Designing a minibinder against a MarR family regulator

A tyrosine, lying against a phenylalanine and a leucine from the binder's second helix, is the landmark of this site. It belongs to the target, a DNA-binding MarR family transcriptional regulator from Actinomycetes. The binder has 91 residues, arranged as two helices with adjoining loops. All structures and outcomes here are computed by a structural model, so they are plausible but unmeasured.

Target sequence: MSDTPDQEAVARVWSAMYDLVLRQEDRRKEVAETLGVSFFRVKALRRLLAGPKTMRELTADLSTDKPYTTLMVDDLEQRGYVTRSVSPDDRRSKIVTLTPAGTAAAEAAERILARPPRSMLALDPGDLATLDRIMTSLRTPS

Starting binder: SDDEQDDSPGSWRGRYSREELREFDETHRRIEENYEREYAEARRRLDELQAVLDSPREGLSEEERRERERRLREKQREFAEALAALPKVAD

Predicted structure:
């Protein structure tokens, strides 16, 4: 005979998980305010943490178009966050690279976006260990 | 051969008008405002669902229990709709 979990308890836990996740929008505002640029520009800086990208690659990564990528890169360059260079082997290729200030900005954004909810940081060590075990079990679907 | 656009630092400003720059910024501002509205709606529906989940389960008449179940299903549906409406473009 299988025991069915209490469906309302499951719903309550699931809704609490959504509550924690939906606070991510507050992080978007915090990042934009901290860096002084729109969140879309923050996304561009974060993509460049993986390394230099051509304008085409950056356009594709941001799911936008070349005119808007060009405008955004120009603004980021004026702010001192990126530089552009032409590839020695392909003069049609523009490569966008983070400056040290751009790297620092993108890393600050990463820290804000990755910050756990305060409630998780306040857990007793034993409760955190139990939660970690439970969440690991939930993420392993077999 | 045909020369490409000059991509030297500083040359990019000459390729777009100030009106195009403002239009780009306004478009993305509206996108961020829409994100905020949709997330706020989802949180509001979640609050309503949580209020039902937090209401007493015990001591209810049969009719009260059925009404609570109906309200719970209603709020779950409303929350699911709000979640489905969230923008997917951000990340």
């Amino acid at each position: 005979m299988s025991d069915t979990p209490d469906q309302e308890a499951v719903a309550r836990v699931w809704s609490a998980m959504y509550d924690l996740v939906l606070r991510q929008e507050d992080r978007r505002k915090e990042v934009a305010e901290t860096l002084g640029v729109s969140f879309f520009r923050v996304k561009a800086l974060r993509r460049l943490l993986a390394g230099p990208k051509t304008m085409r690659e950056l356009t594709a990564d941001l799911s936008t178009d070349k005119p808007y990528t060009t405008l955004m890169v120009d603004d980021l360059e004026q702010r001192g966050y990126v530089t552009r260079s032409v590839s020695p082997d392909d003069r049609r290729s523009k490569i966008v690279t983070l400056t040290p200030a751009g790297t620092a900005a993108a890393e600050a954004a990463e820290r804000i976006l990755a910050r756990p909810p305060r409630s998780m940081l306040a857990l007793d060590p034993g409760d955190l260990a139990t939660l970690d075990r439970i969440m690991t079990s939930l993420r392993t679907p077999s | 051969s045909d020369d490409e656009q000059d991509d030297s630092p500083g040359s990019w400003r000459g390729r777009y008008s100030r009106e195009e720059l403002r239009e780009f910024d306004e478009t993305h501002r509206r996108i961020e405002e829409n994100y905020e509205r949709e997330y706020a709606e989802a949180r509001r529906r979640l609050d309503e669902l949580q209020a039902v989940l937090d209401s007493p389960r015990e001591g209810l008449s049969e009719e009260e229990r059925r009404e609570r179940e109906r309200r719970l299903r209603e709020k779950q549906r409303e929350f699911a709709e709000a979640l489905a409406a969230l923008p997917k473009v951000a990340d």

Each variant is made from the running best, initially the starting binder, and compared with it. Substituted residues are always the binder's, and the partners they touch are the target's.

1. Binder Glu32, in the first helix, forms a salt bridge with target Arg28 and rests on Phe39. What does Glu32Asp do? Prediction: binding is essentially unchanged, and the starting binder stays. The shorter acid loses the bridge and only grazes target Ser38 and Phe39, suggesting that this charge pair contributes little.

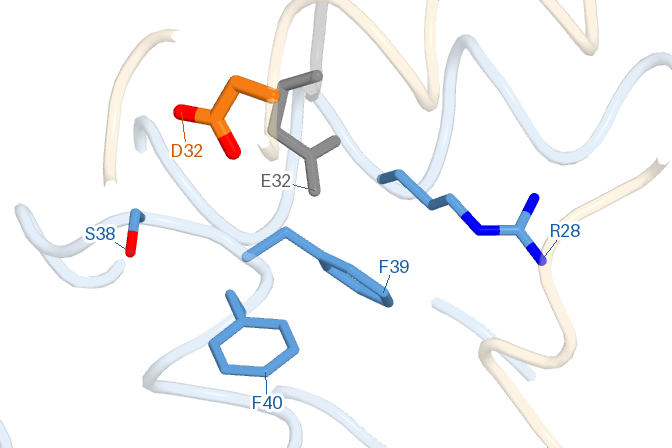
Glu32Asp near target Arg28, Ser38, Phe39 and Phe40, with the old side chain gray, the new one orange and target residues blue. Each close-up shows one of several predicted models, with close polar atoms joined by dashes; the text goes by what most predictions agree on, which may be fewer bonds.

2. Binder Leu53, late in the first helix, sits against target Ala11. How does Leu53Trp fare? Prediction: the modelled interaction gets much weaker, and the variant is dropped. No reliable bound arrangement emerges, so there are no contacts to interpret. Tryptophan's double ring may be too bulky here.

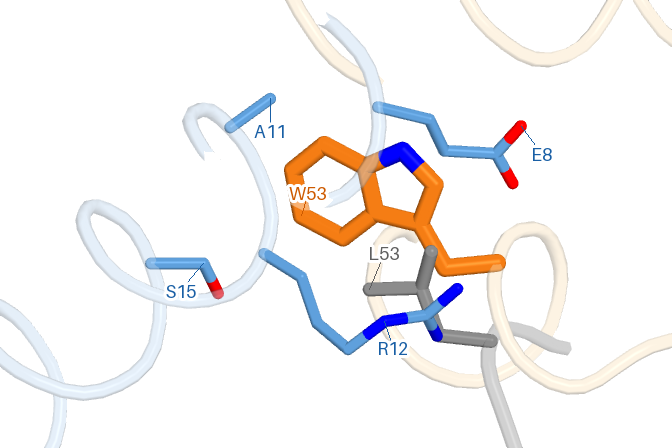
Leu53Trp beside target Glu8, Ala11, Arg12 and Ser15.

3. Binder Gly10, in the opening loop, has no lasting contact with the target. What follows from Gly10Asn? Prediction: the substitution is expected to be neutral and is not kept. Asparagine also stays clear of the target, which probably explains the tolerance. Binder Arg15 gains a salt bridge to target Asp74 without evident benefit.

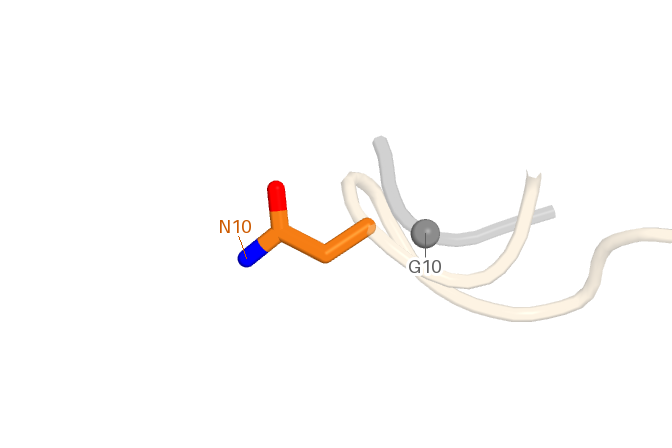
Gly10Asn, with the old binder laid onto the new pose and no target residue close enough to draw.

4. In the first helix, binder Tyr39 touches target Leu22 and Glu25, and binder Arg43 also touches Leu22. What comes of Tyr39Leu with Arg43Glu? Prediction: modelled binding is about the same, and neither is kept. Leu39 retains both partners, Glu43 lies against target Arg23, and binder Gln50 gains a hydrogen bond to target Asp19. In this combination, leucine seems able to supply the packing that tyrosine did.

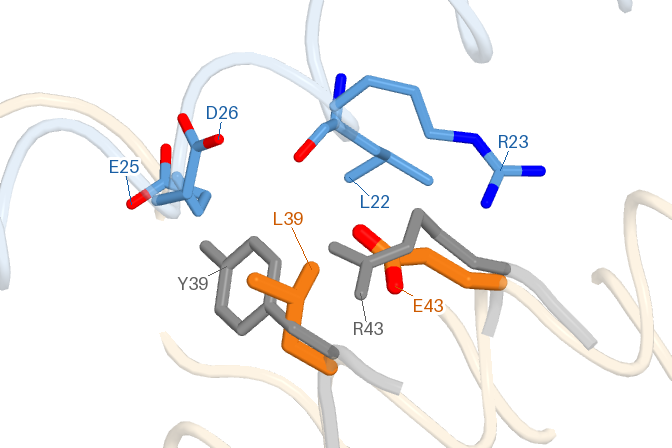
Tyr39Leu and Arg43Glu with target Leu22, Arg23, Glu25 and Asp26.

5. What happens when Tyr39Gly removes the side chain covering target Leu22 and Glu25? Prediction: binding is reduced in the model, so tyrosine stays. Gly39 has no stable contact, and the binder shifts. Its Trp12 gains contacts with target Leu71 and Asp75, while its Asp7, Leu21 and Asp25 part from target Lys94, Leu71 and Arg41, respectively. Position 39 probably needs a side chain large enough to cover Leu22, and glycine may also loosen the helix.

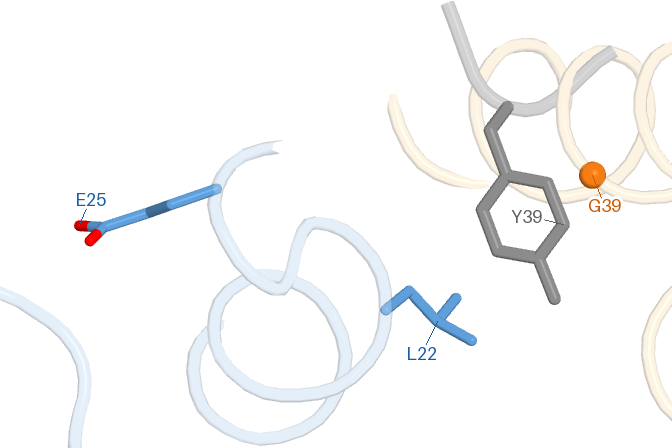
Tyr39Gly opposite target Leu22 and Glu25.

6. Binder Leu86, in the second helix, only brushes target Leu22. What does Leu86Tyr do? Prediction: modelled binding is improved, and this variant becomes the running best. Tyr86 lies against target Glu25 and hydrogen-bonds to it. The binder shifts, with the same gains and losses elsewhere as in variant 5, so those alone cannot explain the benefit. The longer reach of an aromatic side chain is a likelier cause.

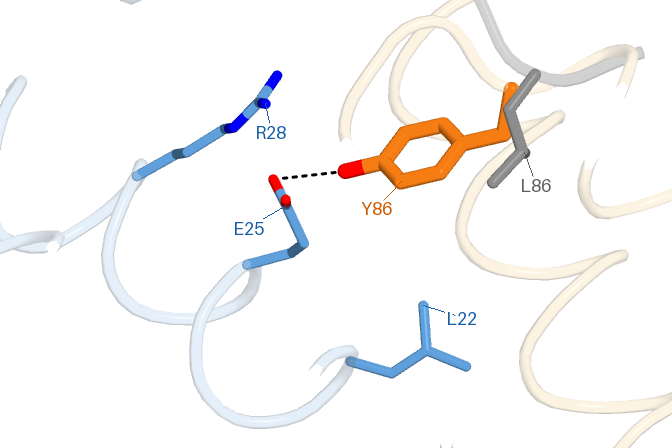
Leu86Tyr near target Leu22, Glu25 and Arg28, with the old binder laid onto the new pose.

7. Binder Leu21, in the first helix, grazes target Leu71; in the second, Leu72 rests on target Glu8 and Gln76 skims target Ala11. How do Leu21Ala, Leu72Pro and Gln76Lys fare together? Prediction: the set is expected to be severely deleterious and is discarded. The binder cannot be placed with confidence. Proline, which lacks the backbone hydrogen that a helix uses for bonding, is a reasonable suspect, but its effect is not isolated.

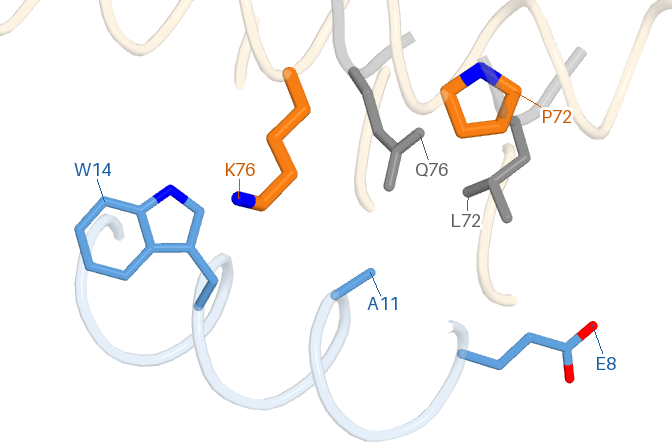
Leu72Pro and Gln76Lys near target Glu8, Ala11 and Trp14.

8. Binder Leu53 now touches target Ala11 and Arg12. In the second helix, Leu83 meets target Tyr18, and Lys88 brushes target Glu25 and Arg28. What follows from Leu53Asp, Leu83Gly and Lys88His? Prediction: the modelled interaction gets weaker, and none is kept. Asp53 still touches Arg12 but brings its negative charge near target Glu8. Gly83 hardly reaches Tyr18, and His88 has no regular partner. Charge repulsion and lost nonpolar packing could both contribute.

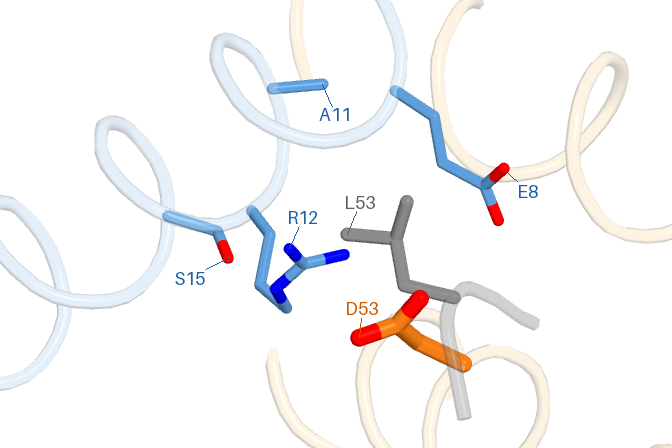
Leu53Asp among target Glu8, Ala11, Arg12 and Ser15.

9. Binder Trp12, in the opening loop, spreads over target Leu71, Asp74, Asp75 and Gln78, hydrogen-bonding to Asp75. What is the effect of Trp12Pro? Prediction: the substitution is computed to be harmful and is set aside. Pro12 makes no lasting contact, the binder shifts, and its Arg15 loses a salt bridge to target Asp74, although its Asp25 regains one to target Arg41. The loop probably misses tryptophan's broad surface and hydrogen-bond donor.

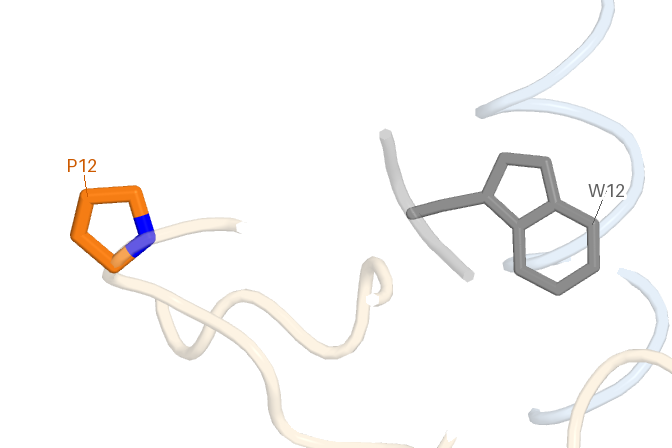
Trp12Pro, with the old binder laid onto the new pose and no target residue within drawing range.

10. In the first helix, binder Ile31 sits against target Phe40 and Tyr68, and binder Glu32 against target Phe39. What do Ile31Ala and Glu32His do? Prediction: computed binding is reduced, and the running best stands. Neither new residue holds a contact. The binder shifts, and its His28 trades a hydrogen bond to target Arg41 for contact with Phe40. Uncovering the two rings beside Ile31 may be the main cost, though the substitutions are not separated.

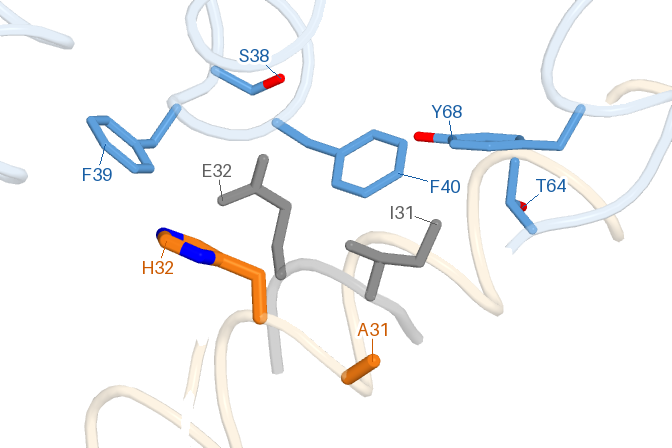
Ile31Ala and Glu32His with target Ser38, Phe39, Phe40, Thr64 and Tyr68.

11. Binder Glu67, in the second helix, has no regular target partner. How does Glu67Ala fare? Prediction: it is expected to be harmless, but is not carried forward. Alanine likewise makes no contact, and binder Leu53 slips off target Arg12. A helix-friendly replacement outside the interface is presumably easy to accommodate.

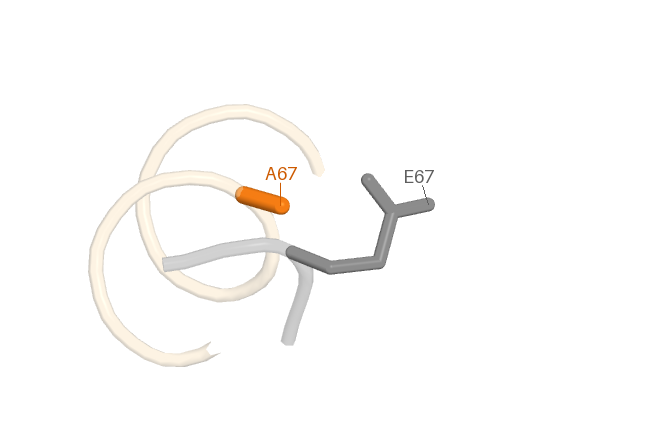
Glu67Ala, with no target residue near enough to show.

12. Binder Trp12 covers the target patch around Asp75, Leu53 touches target Ala11 and Arg12, and Pro87, late in the second helix, grazes target Arg28. What comes of Trp12Pro, Leu53Phe and Pro87Phe together? Prediction: the modelled interaction gets stronger, and all three enter the running best. Phe53 spans target Glu8, Ala11 and Arg12, while Phe87 meets target Tyr18. Pro12 now touches target Asp74, Asp75 and Gln78, without the hydrogen bond. Since Trp12Pro alone is predicted to be harmful, added packing from one or both phenylalanines probably supplies the gain.

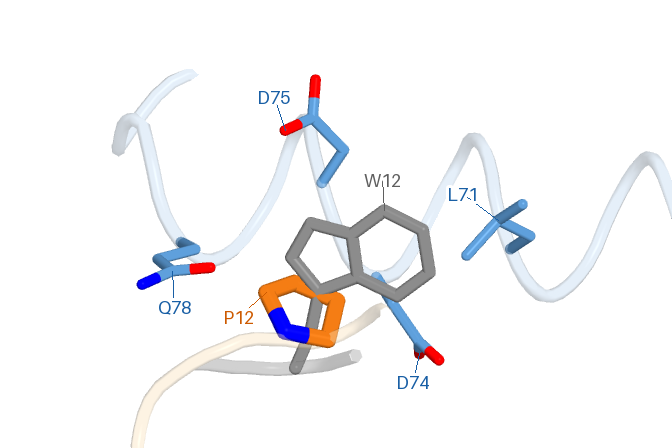
Trp12Pro beside target Leu71, Asp74, Asp75 and Gln78.

13. Binder Ile31 contacts target Phe40 and Tyr68. Binder Arg57, in the loop between the helices, forms salt bridges with target Asp6 and Glu8, though it lies near the like-charged Arg12. What do Ile31Tyr and Arg57His do? Prediction: the pair is expected to be deleterious and is dropped. Tyr31 keeps Phe40 but exchanges Tyr68 for target Thr64, and His57 holds no contact. Histidine is shorter than arginine and mostly uncharged, so the lost bridges are a plausible cause, as is the altered fit at 31.

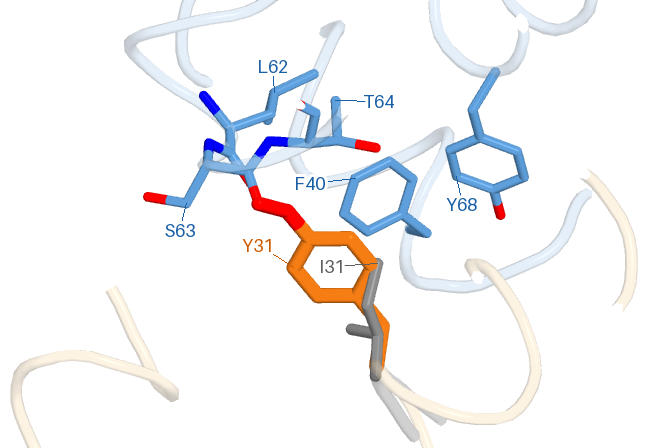
Ile31Tyr among target Phe40, Leu62, Ser63, Thr64 and Tyr68.

14. Binder Glu36, in the first helix, has no persistent contact. What happens with Glu36Asp? Prediction: modelled binding is effectively unchanged, and glutamate stays. Asp36 lies near the like charge of target Glu25, but any repulsion appears small, perhaps because water screens it.

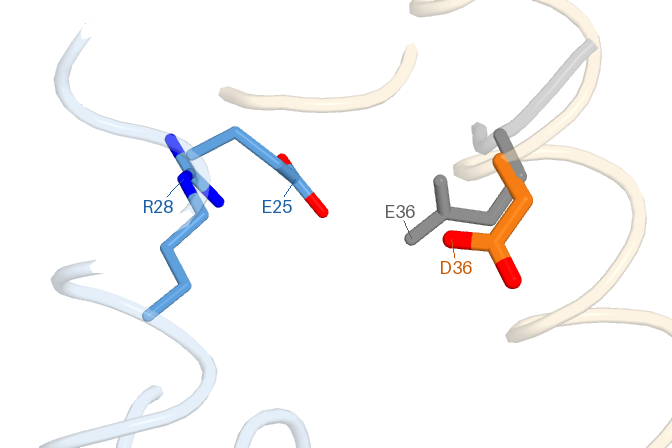
Glu36Asp near target Glu25 and Arg28.

15. In the first helix, binder His28 rests on target Tyr68 and hydrogen-bonds to it, while binder Gln50 skims target Ser15, Ala16 and Asp19. How do His28Met and Gln50Tyr fare? Prediction: the modelled interaction weakens, and neither is kept. Tyr50 lies against Asp19 and hydrogen-bonds to it, but Met28 leaves Tyr68 for target Phe40, which loses its contact with binder Ile31. Giving up the polar link to Tyr68 may outweigh the new bond, although Tyr50 could share the blame.

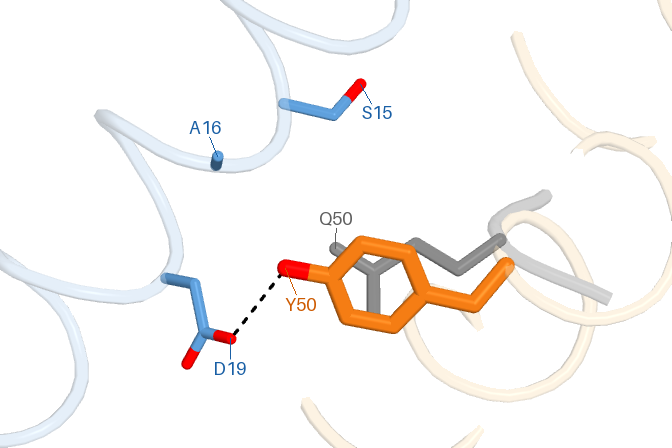
Gln50Tyr opposite target Ser15, Ala16 and Asp19.

16. Binder Pro12 touches target Asp74, Asp75 and Gln78, and binder His28 bonds to target Tyr68. What follows from Pro12Trp with His28Asn? Prediction: the pair is expected to be beneficial, and both join the running best. Trp12 adds contact with target Leu71, a hydrogen bond to Asp75 and a backbone hydrogen bond to Gln78. Asn28 preserves both the packing and the bond to Tyr68. Variant 9 points to tryptophan as the likely contributor, while asparagine's share is unknown.

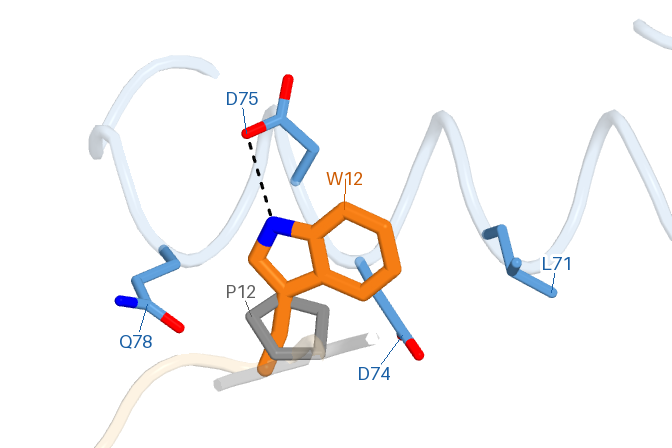
Pro12Trp beside target Leu71, Asp74, Asp75 and Gln78.

17. Binder Tyr86 now rests on target Leu22. What happens when Tyr86Phe removes its hydroxyl? Prediction: computed binding is about unchanged, and tyrosine stays. Phe86 keeps the Leu22 contact, suggesting that the ring matters more than the hydroxyl here. Among other changes, binder Asp91 gains a salt bridge to target Arg47, and binder Glu36 loses one to target Arg28.

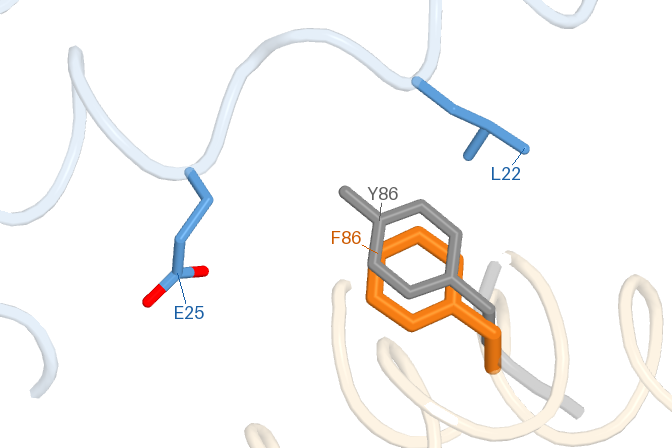
Tyr86Phe with target Leu22 and Glu25.

The best design overall is variant 16, whose predicted binding is greatly improved over the start and whose interface is modelled with confidence. It carries His28Asn, Leu53Phe, Leu86Tyr and Pro87Phe, with the original Trp12 restored.

Final binder: SDDEQDDSPGSWRGRYSREELREFDETNRRIEENYEREYAEARRRLDELQAVFDSPREGLSEEERRERERRLREKQREFAEALAAYFKVAD

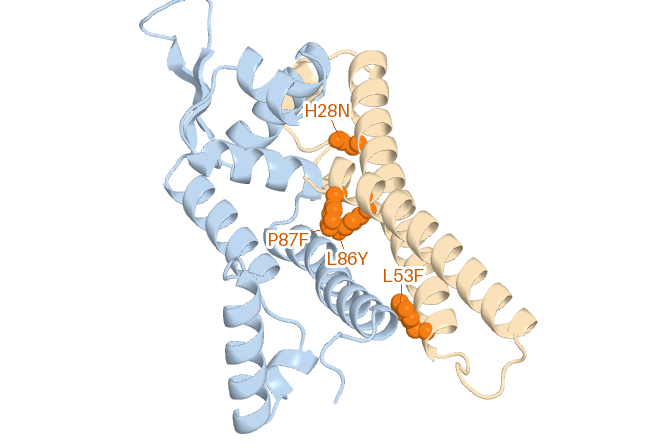
The final complex, with the target pale blue, the binder pale orange and side chains that differ from the start as orange spheres.

What does this target want from a binder? Around target Tyr18 and Leu22, the predictions favor broad nonpolar cover, supplied by binder Tyr39, Leu46, Phe79, Leu83, Tyr86 and Phe87. Either tyrosine or phenylalanine serves at 86, and leucine appears acceptable at 39. Near target Ala11, they favor leucine or phenylalanine at binder position 53, with binder Arg57 and Arg68 meeting the acidic patch of target Asp6 and Glu8.

Across the rest of the site, the predictions favor tryptophan at binder position 12, hydrogen-bonded to target Asp75, with binder Tyr16 and Phe24 sharing the cover of target Leu71. Target Tyr68 appears to suit a hydrogen-bonding histidine or asparagine at binder position 28, alongside an isoleucine at 31 that also reaches target Phe40.

The predictions disfavor tryptophan at binder position 53, glycine at 39 and, taken alone, proline at 12. With less certainty, because these come in combinations, they also argue against an acid near target Glu8, proline at binder position 72, very small side chains at 31 and 83, and giving up the positive charge at 57.